Editing a nanobody against ribosomal protein L27

The target is eukaryotic 60S ribosomal protein L27: MVKFLKPNKAVVLLQGRFAGRKAVIVRSFDDGTRDRPYGHCLVAGIAKYPKKVIRKDSAKKTAKKSRVKAFIKLVNYNHIMPTRYTLDVDLKDVVSPDVLQSRDKKVTAAKETKKKLEERFKTGKNRWFFSKLRF

The binder is a nanobody, starting from this sequence: QVQLAETGGGLVQPGGARTLSCAASESILFAYKLGWYRQAPGKPRELVAEIIGFAITNYGDSLKGRFTISRDNAANTVNLQMNNLAPEDTALYYCNAVYLEDNELVSYWGQGTQVTVSS

The predicted pose of the binder on its target:
Amino acid sequence: MVKFLKPNKAVVLLQGRFAGRKAVIVRSFDDGTRDRPYGHCLVAGIAKYPKKVIRKDSAKKTAKKSRVKAFIKLVNYNHIMPTRYTLDVDLKDVVSPDVLQSRDKKVTAAKETKKKLEERFKTGKNRWFFSKLRF
Amino acid sequence: QVQLAETGGGLVQPGGARTLSCAASESILFAYKLGWYRQAPGKPRELVAEIIGFAITNYGDSLKGRFTISRDNAANTVNLQMNNLAPEDTALYYCNAVYLEDNELVSYWGQGTQVTVSS
């Protein structure tokens, strides 16, 4: 199990406010930490999914549909489901455990994460990750 | 298509124990939910036990403590330990697995294994 919970693995959250949301693992703590002595990971996920974009959409309409809202959270391994998918977006420089200790840092990290996810969505890659579950 | 095969059913004396096993044709590491249901003649199918994700367990009413669901990732099975069996536990026991396929949850069922608790 633990070997599937590595950075860049796409997961689905099973519990909490973001249950059912897709996220990507940024950093794993397989042996836990002092504050959280259980396997857990830092994830960045989609709070609000972008809309489907078609070729005939104007540049303005495409920009509106491509907006993503992101969240950053520490999650227990027992509250995520691994998937076969990955998302190779480099979030290590903007998302770290210490940003969660300050509201200002968390807001900044979420804004930078949003930008990187929107850039990836606009490439047309990783379509599965940017689509919400249908239950 | 995911295939589920139940084993371990049979005749058991009252007070006895039995372990049911369900082998899945696809890795259970990617199952959203694994579960056991049962159906006695003339009754609706009812939940016995389920695991959501890796460790979130739920049990049917009055079955917790006597029945224990577990997963064996190495064997790729979901198992049901049944203790202190009584005639009212006589039923056809079905394995259920729910997988995430694309963006939909898709449910699969086994053919069932009969457990009969004789008097």
């Amino acid at each position: 199990m633990v070997k599937f919970l590595k950075p860049n693995k796409a997961v689905v959250l099973l519990q909490g406010r973001f249950a059912g949301r897709k996220a990507v693992i940024v950093r794993s703590f397989d042996d836990g930490t002092r504050d959280r002595p259980y396997g857990h990971c830092l994830v960045a996920g989609i709070a609000k999914y972008p809309k489907k974009v078609i070729r005939k959409d104007s540049a303005k309409k495409t920009a509106k549909k491509s907006r993503v809202k992101a969240f950053i959270k520490l999650v227990n391994y027992n509250h995520i489901m691994p998937t076969r998918y990955t998302l190779d977006v480099d979030l290590k420089d903007v998302v770290s455990p210490d940003v969660l200790q300050s509201r200002d840092k968390k807001v900044t990290a979420a804004k930078e994460t949003k930008k990187k996810l929107e850039e990836r969505f606009k490439t047309g890659k990783n379509r599965w990750f940017f689509s919400k579950l249908r239950f | 298509q995911v295939q589920l095969a139940e084993t371990g059913g049979g005749l058991v004396q009252p007070g006895g124990a039995r372990t049911l096993s369900c082998a899945a044709s696809e890795s259970i590491l990617f199952a959203y939910k694994l579960g056991w249901y049962r159906q006695a003649p003339g009754k609706p199918r009812e939940l016995v036990a389920e695991i959501i994700g890796f460790a979130i367990t739920n049990y049917g009413d009055s079955l917790k403590g006597r029945f224990t669901i577990s997963r064996d990732n190495a064997a790729n099975t979901v198992n049901l330990q049944m203790n202190n069996l009584a005639p009212e536990d006589t039923a056809l026991y079905y394995c259920n697995a729910v997988y995430l396929e694309d963006n939909e949850l898709v449910s699969y069922w086994g053919q069932g294994t009969q457990v009969t608790v004789s008097s």

The site combines the target's N-terminus, a patch around L14, the stretch from M81 to R84, and the C-terminal tail from W128 to F135. In the starting model, the binder's CDR1 and CDR2 loops cover the first three regions, while CDR3 lies mainly along the tail. Residues are numbered sequentially along each chain, without an antibody numbering scheme.

All structures and outcomes here are computed, with a prediction deciding each comparison in place of an experiment. Each design edits the best binder so far, the incumbent, and is compared with it.

1. What does E104->G do in CDR3? It is predicted to impair binding. The binder's glutamate lies against target R134 and forms a salt bridge with it, whereas glycine only grazes that arginine. Binder L29 also loses target M1. The cost may come from lost contact or from the extra flexibility glycine gives a loop.

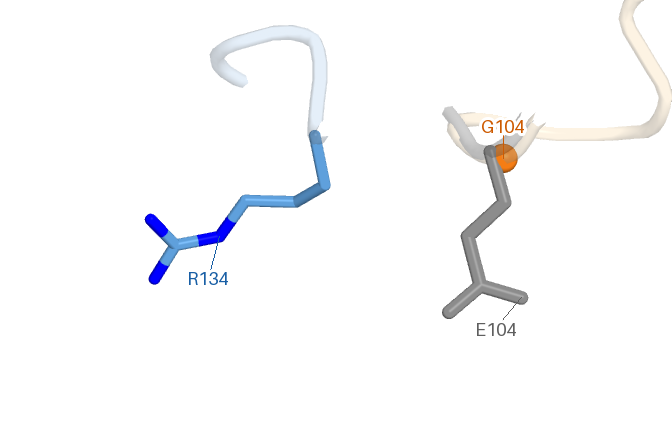
E104->G beside target R134, with the old side chain in gray, the new one in orange and the target in blue. Each close-up shows one of several predicted models, with close polar atoms joined by dashes; the text counts only contacts that most of the models share.

2. How do F54->W and I56->L in CDR2 fare with L105->I in CDR3? The design comes out behind in the prediction. Binder W54 keeps target M1 and P82, I105 keeps target F135, and L56 adds target L14 to the existing contact with Q15. With every partner retained, the contacts do not explain the decline.

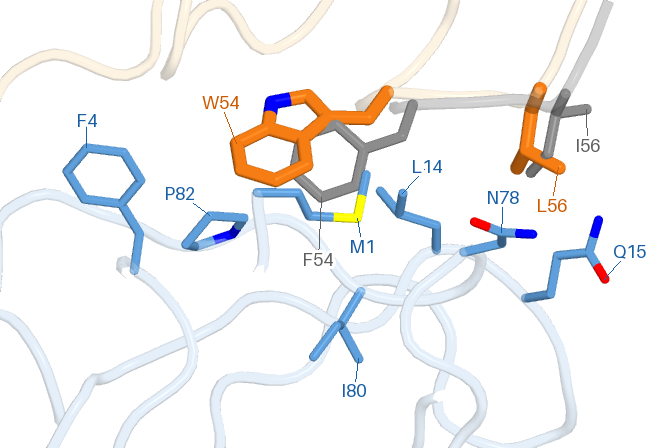
F54->W and I56->L, with target residues including M1, L14, Q15 and P82.

3. What about A55->H in CDR2 together with L105->I? Predicted binding is sharply reduced, and the binder cannot be placed with confidence. In the incumbent, A55 just brushes target N78 and L105 rests on target F135. Design 2 stays docked with I105, so the bulkier histidine is a suspect, though it is not tested alone.

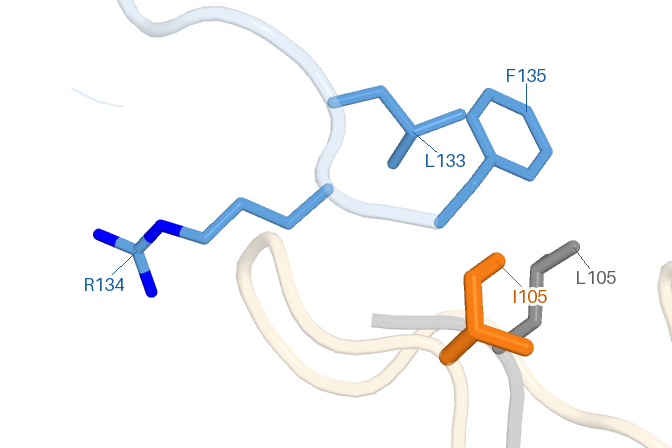
L105->I beside target L133, R134 and F135.

4. What follows from Y32->V in CDR1, with D102->L and E104->W in CDR3? Together they are predicted to impair binding. Binder Y32 spans target L14 and M81, but the shorter valine reaches only M81. Leucine at 102 keeps the backbone hydrogen bond to target W128. W104 trades the salt bridge for packing against target R134 and F135. Either loss could contribute.

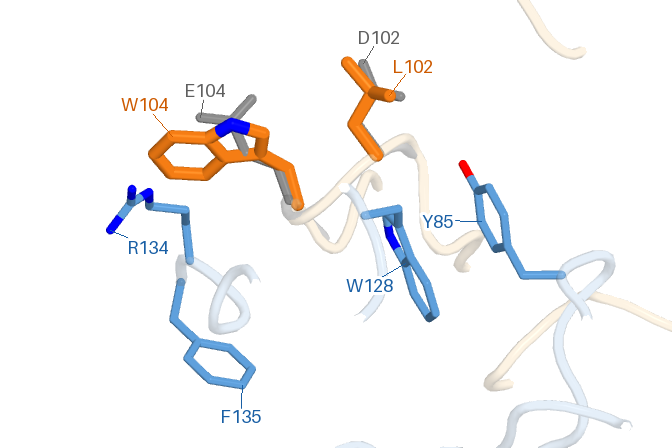
D102->L and E104->W, with target Y85, W128, R134 and F135.

5. How does the combination of F54->Y, N103->L and L105->I compare? It comes out behind in the prediction. Binder Y54 moves from target M1 and P82 to V2 and F4. In CDR3, L103 gives up asparagine's hydrogen bonds to target K22 and W128 and lies along S131, L133 and R134, keeping the backbone bond to R134. Binder I105 holds target F135, which L100 now also reaches. No single edit can be blamed.

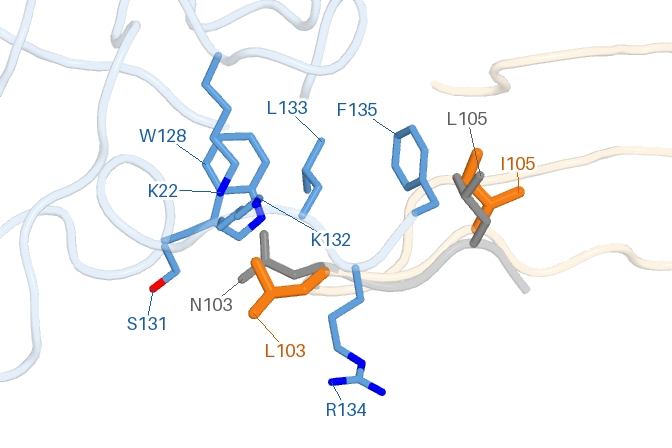
N103->L and L105->I, with target K22, W128 and S131 through F135.

6. What happens with E26->W in CDR1 and L100->N in CDR3? The prediction puts this design far behind, with no reliable docking. In the incumbent, binder E26 is only marginally in touch with target R84, while L100 sits against target M81 and L133. A polar amide plausibly suits those greasy neighbors poorly, although the large tryptophan may contribute too.

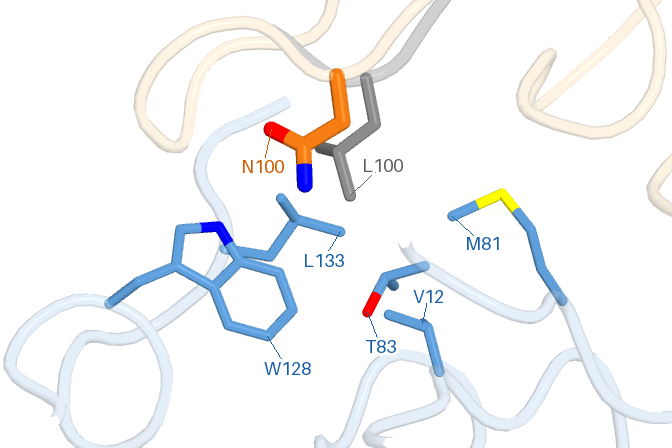
L100->N among target V12, M81, T83, W128 and L133.

7. Where do I56->L, N103->D and L105->V lead? They are predicted to impair binding severely, leaving the binder's position uncertain. The original residues meet target Q15 and the tail. Aspartate would put a charge beside nonpolar target L133 and, unlike asparagine, cannot normally donate a side-chain hydrogen bond. That is one possible cause among three simultaneous edits.

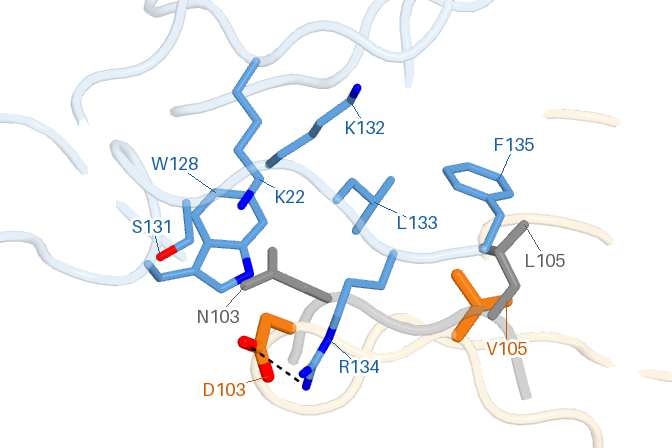
N103->D and L105->V, with target K22, W128 and S131 through F135.

8. What is the effect of G53->A in CDR2 with E104->S? Predicted binding is essentially unchanged, so the incumbent stays. Alanine adds a faint contact with target I80 to glycine's equally faint one with L14. Serine loses the salt bridge to target R134, while binder N103 gains a hydrogen bond to target S131. The salt bridge therefore looks dispensable here, and design 1 may have suffered from glycine itself.

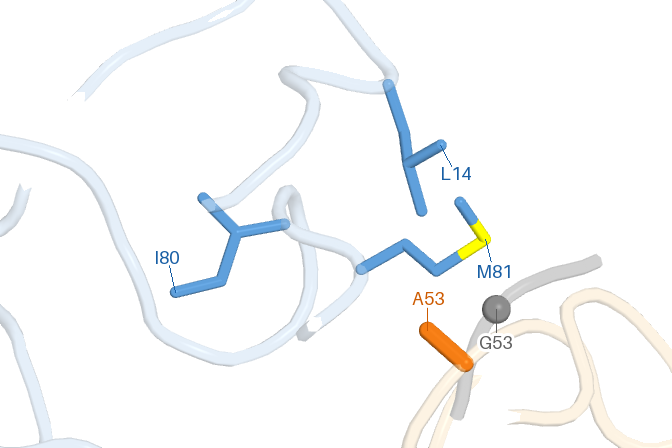
G53->A beside target L14, I80 and M81.

9. And G53->A paired with I56->T? The prediction is about level with the incumbent. Binder A53 again skims target L14 and I80, and N103 again bonds to target S131. The smaller, more polar threonine lets go of target Q15 and finds no lasting partner, suggesting that this contact contributes little.

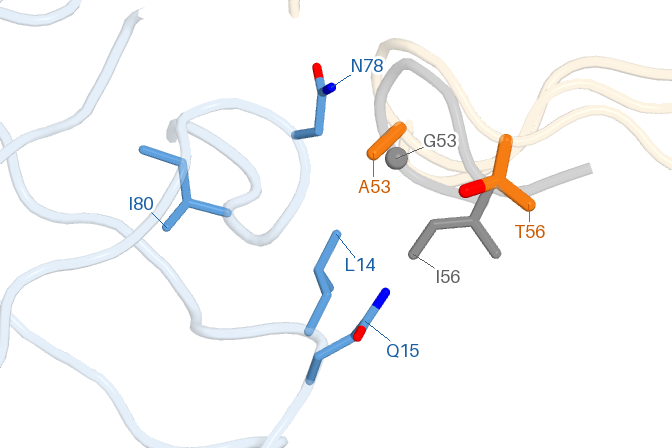
G53->A and I56->T, with target L14, Q15, N78 and I80.

10. What does N103->I do alone? It is predicted to improve binding and becomes the incumbent. The hydrogen bonds to target K22 and W128 disappear, but isoleucine lies against target L133 and R134 and preserves the backbone bond to R134. Binder L100 also gains target F135, while L29 loses target M1. Nonpolar packing seems to outweigh the lost bonds. Leucine makes similar contacts in design 5, where the companion edits or its different shape may explain the opposite result.

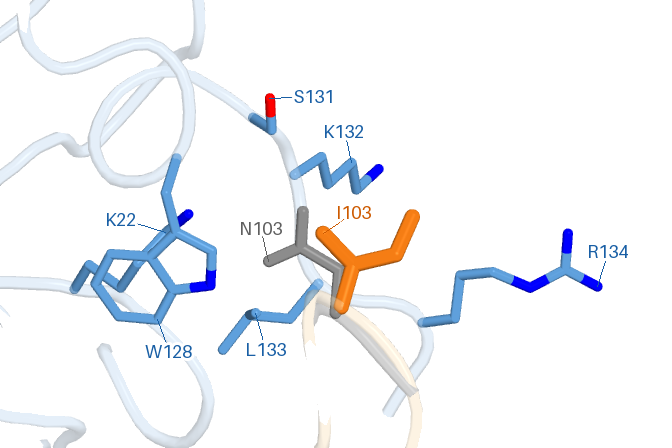
N103->I, with target K22, W128 and S131 through R134.

11. How do F54->L and L100->I fare on that background? The pair comes out ahead in the prediction, and both edits carry forward. Binder L54 keeps target P82 and exchanges M1 for F4. I100 meets the same target residues as leucine did: M81, L133 and F135. A better fit to these nonpolar surfaces is plausible, but the credit cannot be divided.

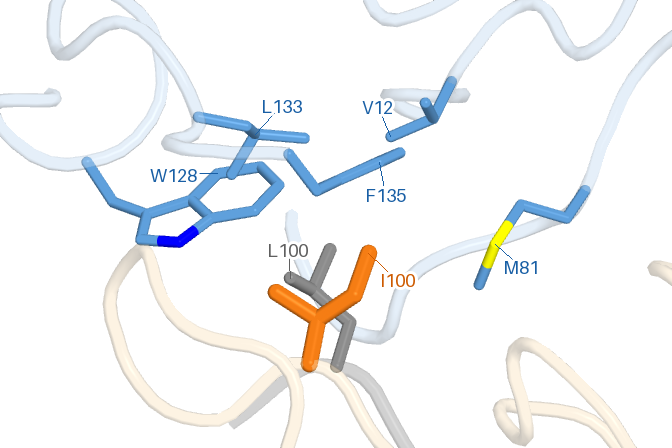
L100->I among target V12, M81, W128, L133 and F135.

12. What comes of Y32->R, I100->V and L105->F? Predicted binding is greatly reduced, and no convincing complex emerges. In the incumbent, all three binder positions touch target F135, and Y32 and I100 share target M81. Adding a charge, shortening one side chain and enlarging another probably disrupts this hydrophobic cluster.

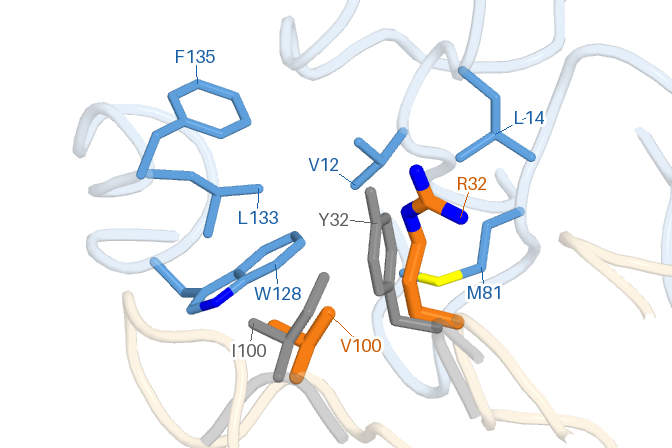
I100->V and Y32->R, with target residues including L14, M81, L133 and F135.

13. What about I52->L in CDR2 with E104->R? The prediction shows no real change, and neither edit is kept. Binder L52 settles against target L14, which isoleucine only grazes. R104 replaces the salt bridge with a positive charge near target R134, and binder I100 loses target F135. A gain and a loss may cancel, or both may be small.

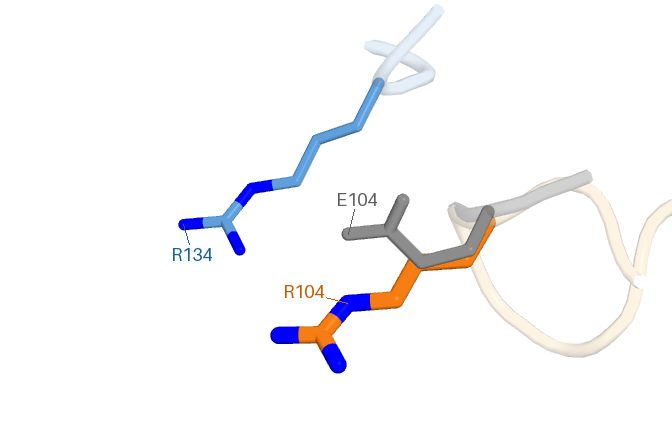
E104->R beside target R134.

14. How does the binder respond to Y32->F and I56->F? The design falls far behind in the prediction. Binder F32 retains tyrosine's contacts with target L14, M81 and F135. F56 only skims target Q15, where isoleucine skims both Q15 and N78, and binder L54 gains target L5. These modest shifts do not explain so large a drop, which could involve the missing hydroxyl or the added ring.

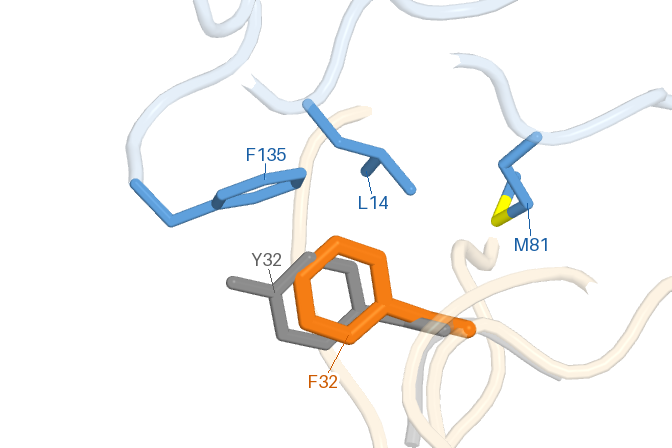
Y32->F beside target L14, M81 and F135.

15. What does I56->V do by itself? Predicted binding is about the same, and the incumbent stands. Valine rests against target N78, replacing isoleucine's glancing contacts with Q15 and N78. As with threonine in design 9, a smaller side chain seems acceptable here.

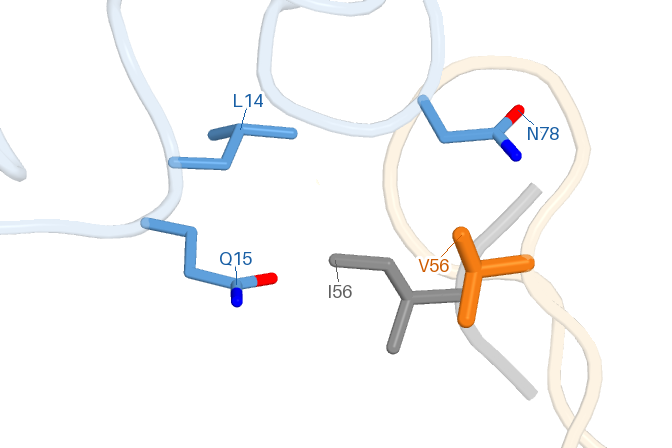
I56->V beside target L14, Q15 and N78.

16. What happens when I52->L and I56->V join S107->D in CDR3? The trio is predicted to improve binding and forms the new incumbent. Binder L52 makes firmer contact with target L14, and V56 meets target N78. Position 107 has no persistent contact before or after, though its new negative charge might complement this basic target at a distance. Valine alone makes no difference, so the gain presumably involves the other edits or the combination.

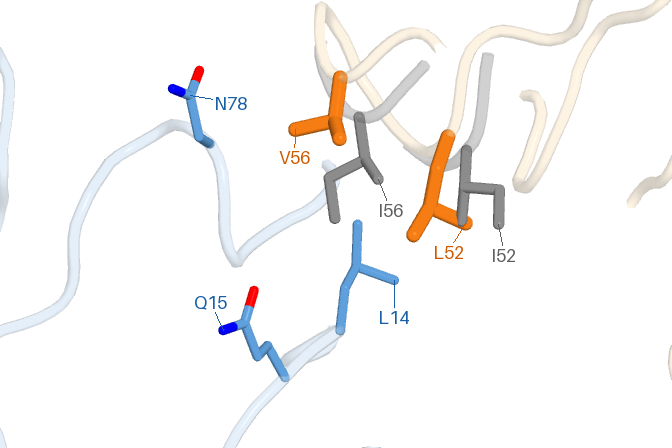
I56->V and I52->L, with target L14, Q15 and N78.

17. How do A31->V in CDR1, L52->I and L54->E compare? Predicted binding is much reduced. Binder V31 stays at the fringe of target M81, and I52 still contacts target L14. E54 leaves target P82 and merely brushes M1. Binder L29 also loses P82 and I100 loses target F135, although F30 gains target F4. A charge on the nonpolar surface around P82 is a likely cause, but is not isolated.

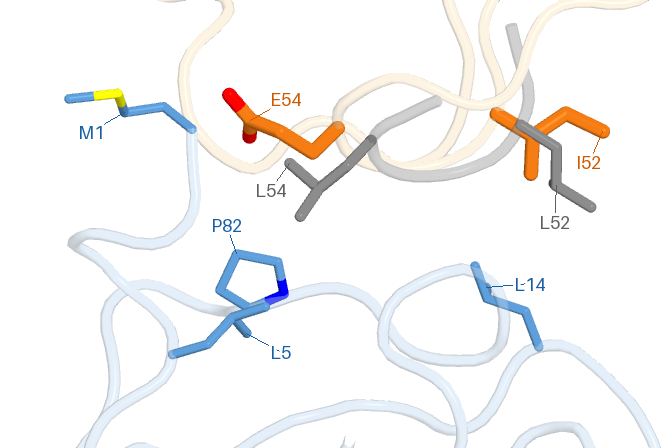
L54->E and L52->I, with target M1, L5, L14 and P82.

18. What does L29->V do in CDR1? It makes no clear difference to predicted binding and is not kept. The shorter valine holds target F4 but no longer reaches P82, while binder L54 picks up target L5, perhaps in compensation.

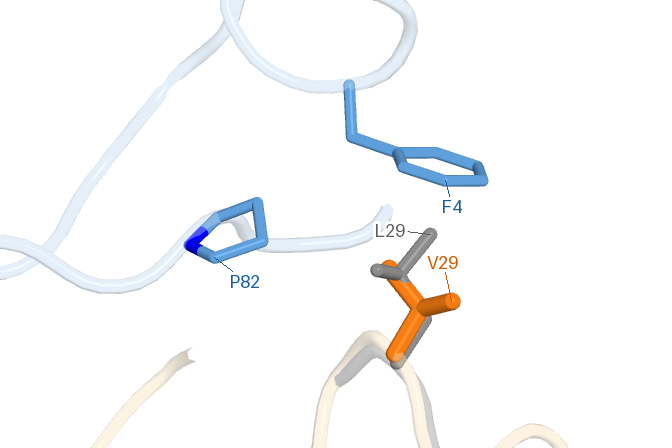
L29->V beside target F4 and P82.

The best binder overall is design 16, which carries I52->L, F54->L, I56->V, L100->I, N103->I and S107->D. It has a confidently modelled interface and is predicted to bind far better than the start.

Its sequence is: QVQLAETGGGLVQPGGARTLSCAASESILFAYKLGWYRQAPGKPRELVAEILGLAVTNYGDSLKGRFTISRDNAANTVNLQMNNLAPEDTALYYCNAVYIEDIELVDYWGQGTQVTVSS

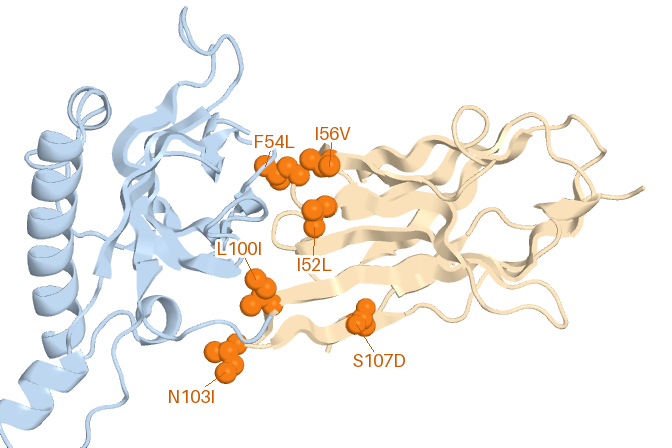
The whole final complex, with the target in pale blue, the binder in pale orange and the side chains that differ from the start as orange spheres.

Against this target, the predictions favor a largely hydrophobic interface. Binder Y32, I100 and L105 gather around target F135, with Y32 and I100 also covering M81. Isoleucine at binder 103, the only edit to improve the prediction alone, lies along target K132 to R134. Backbone hydrogen bonds from binder 102 and 103 hold target W128 and R134. Binder E104 adds a salt bridge, though designs with serine or arginine there hold level.

Elsewhere, the predictions favor medium or small aliphatic side chains: binder L52 on target L14, L54 on P82 and V56 on N78. Binder L29 and F30 cover target F4 and P82 to R84, with valine tolerated at 29. D107 belongs to the best combination without a direct contact.

The predictions disfavor glycine at binder 104. With less certainty, since these edits come in groups, they also argue against replacing Y32, adding a polar group at 100 or a charge at 54 or 103, and introducing bulky rings at 54 to 56.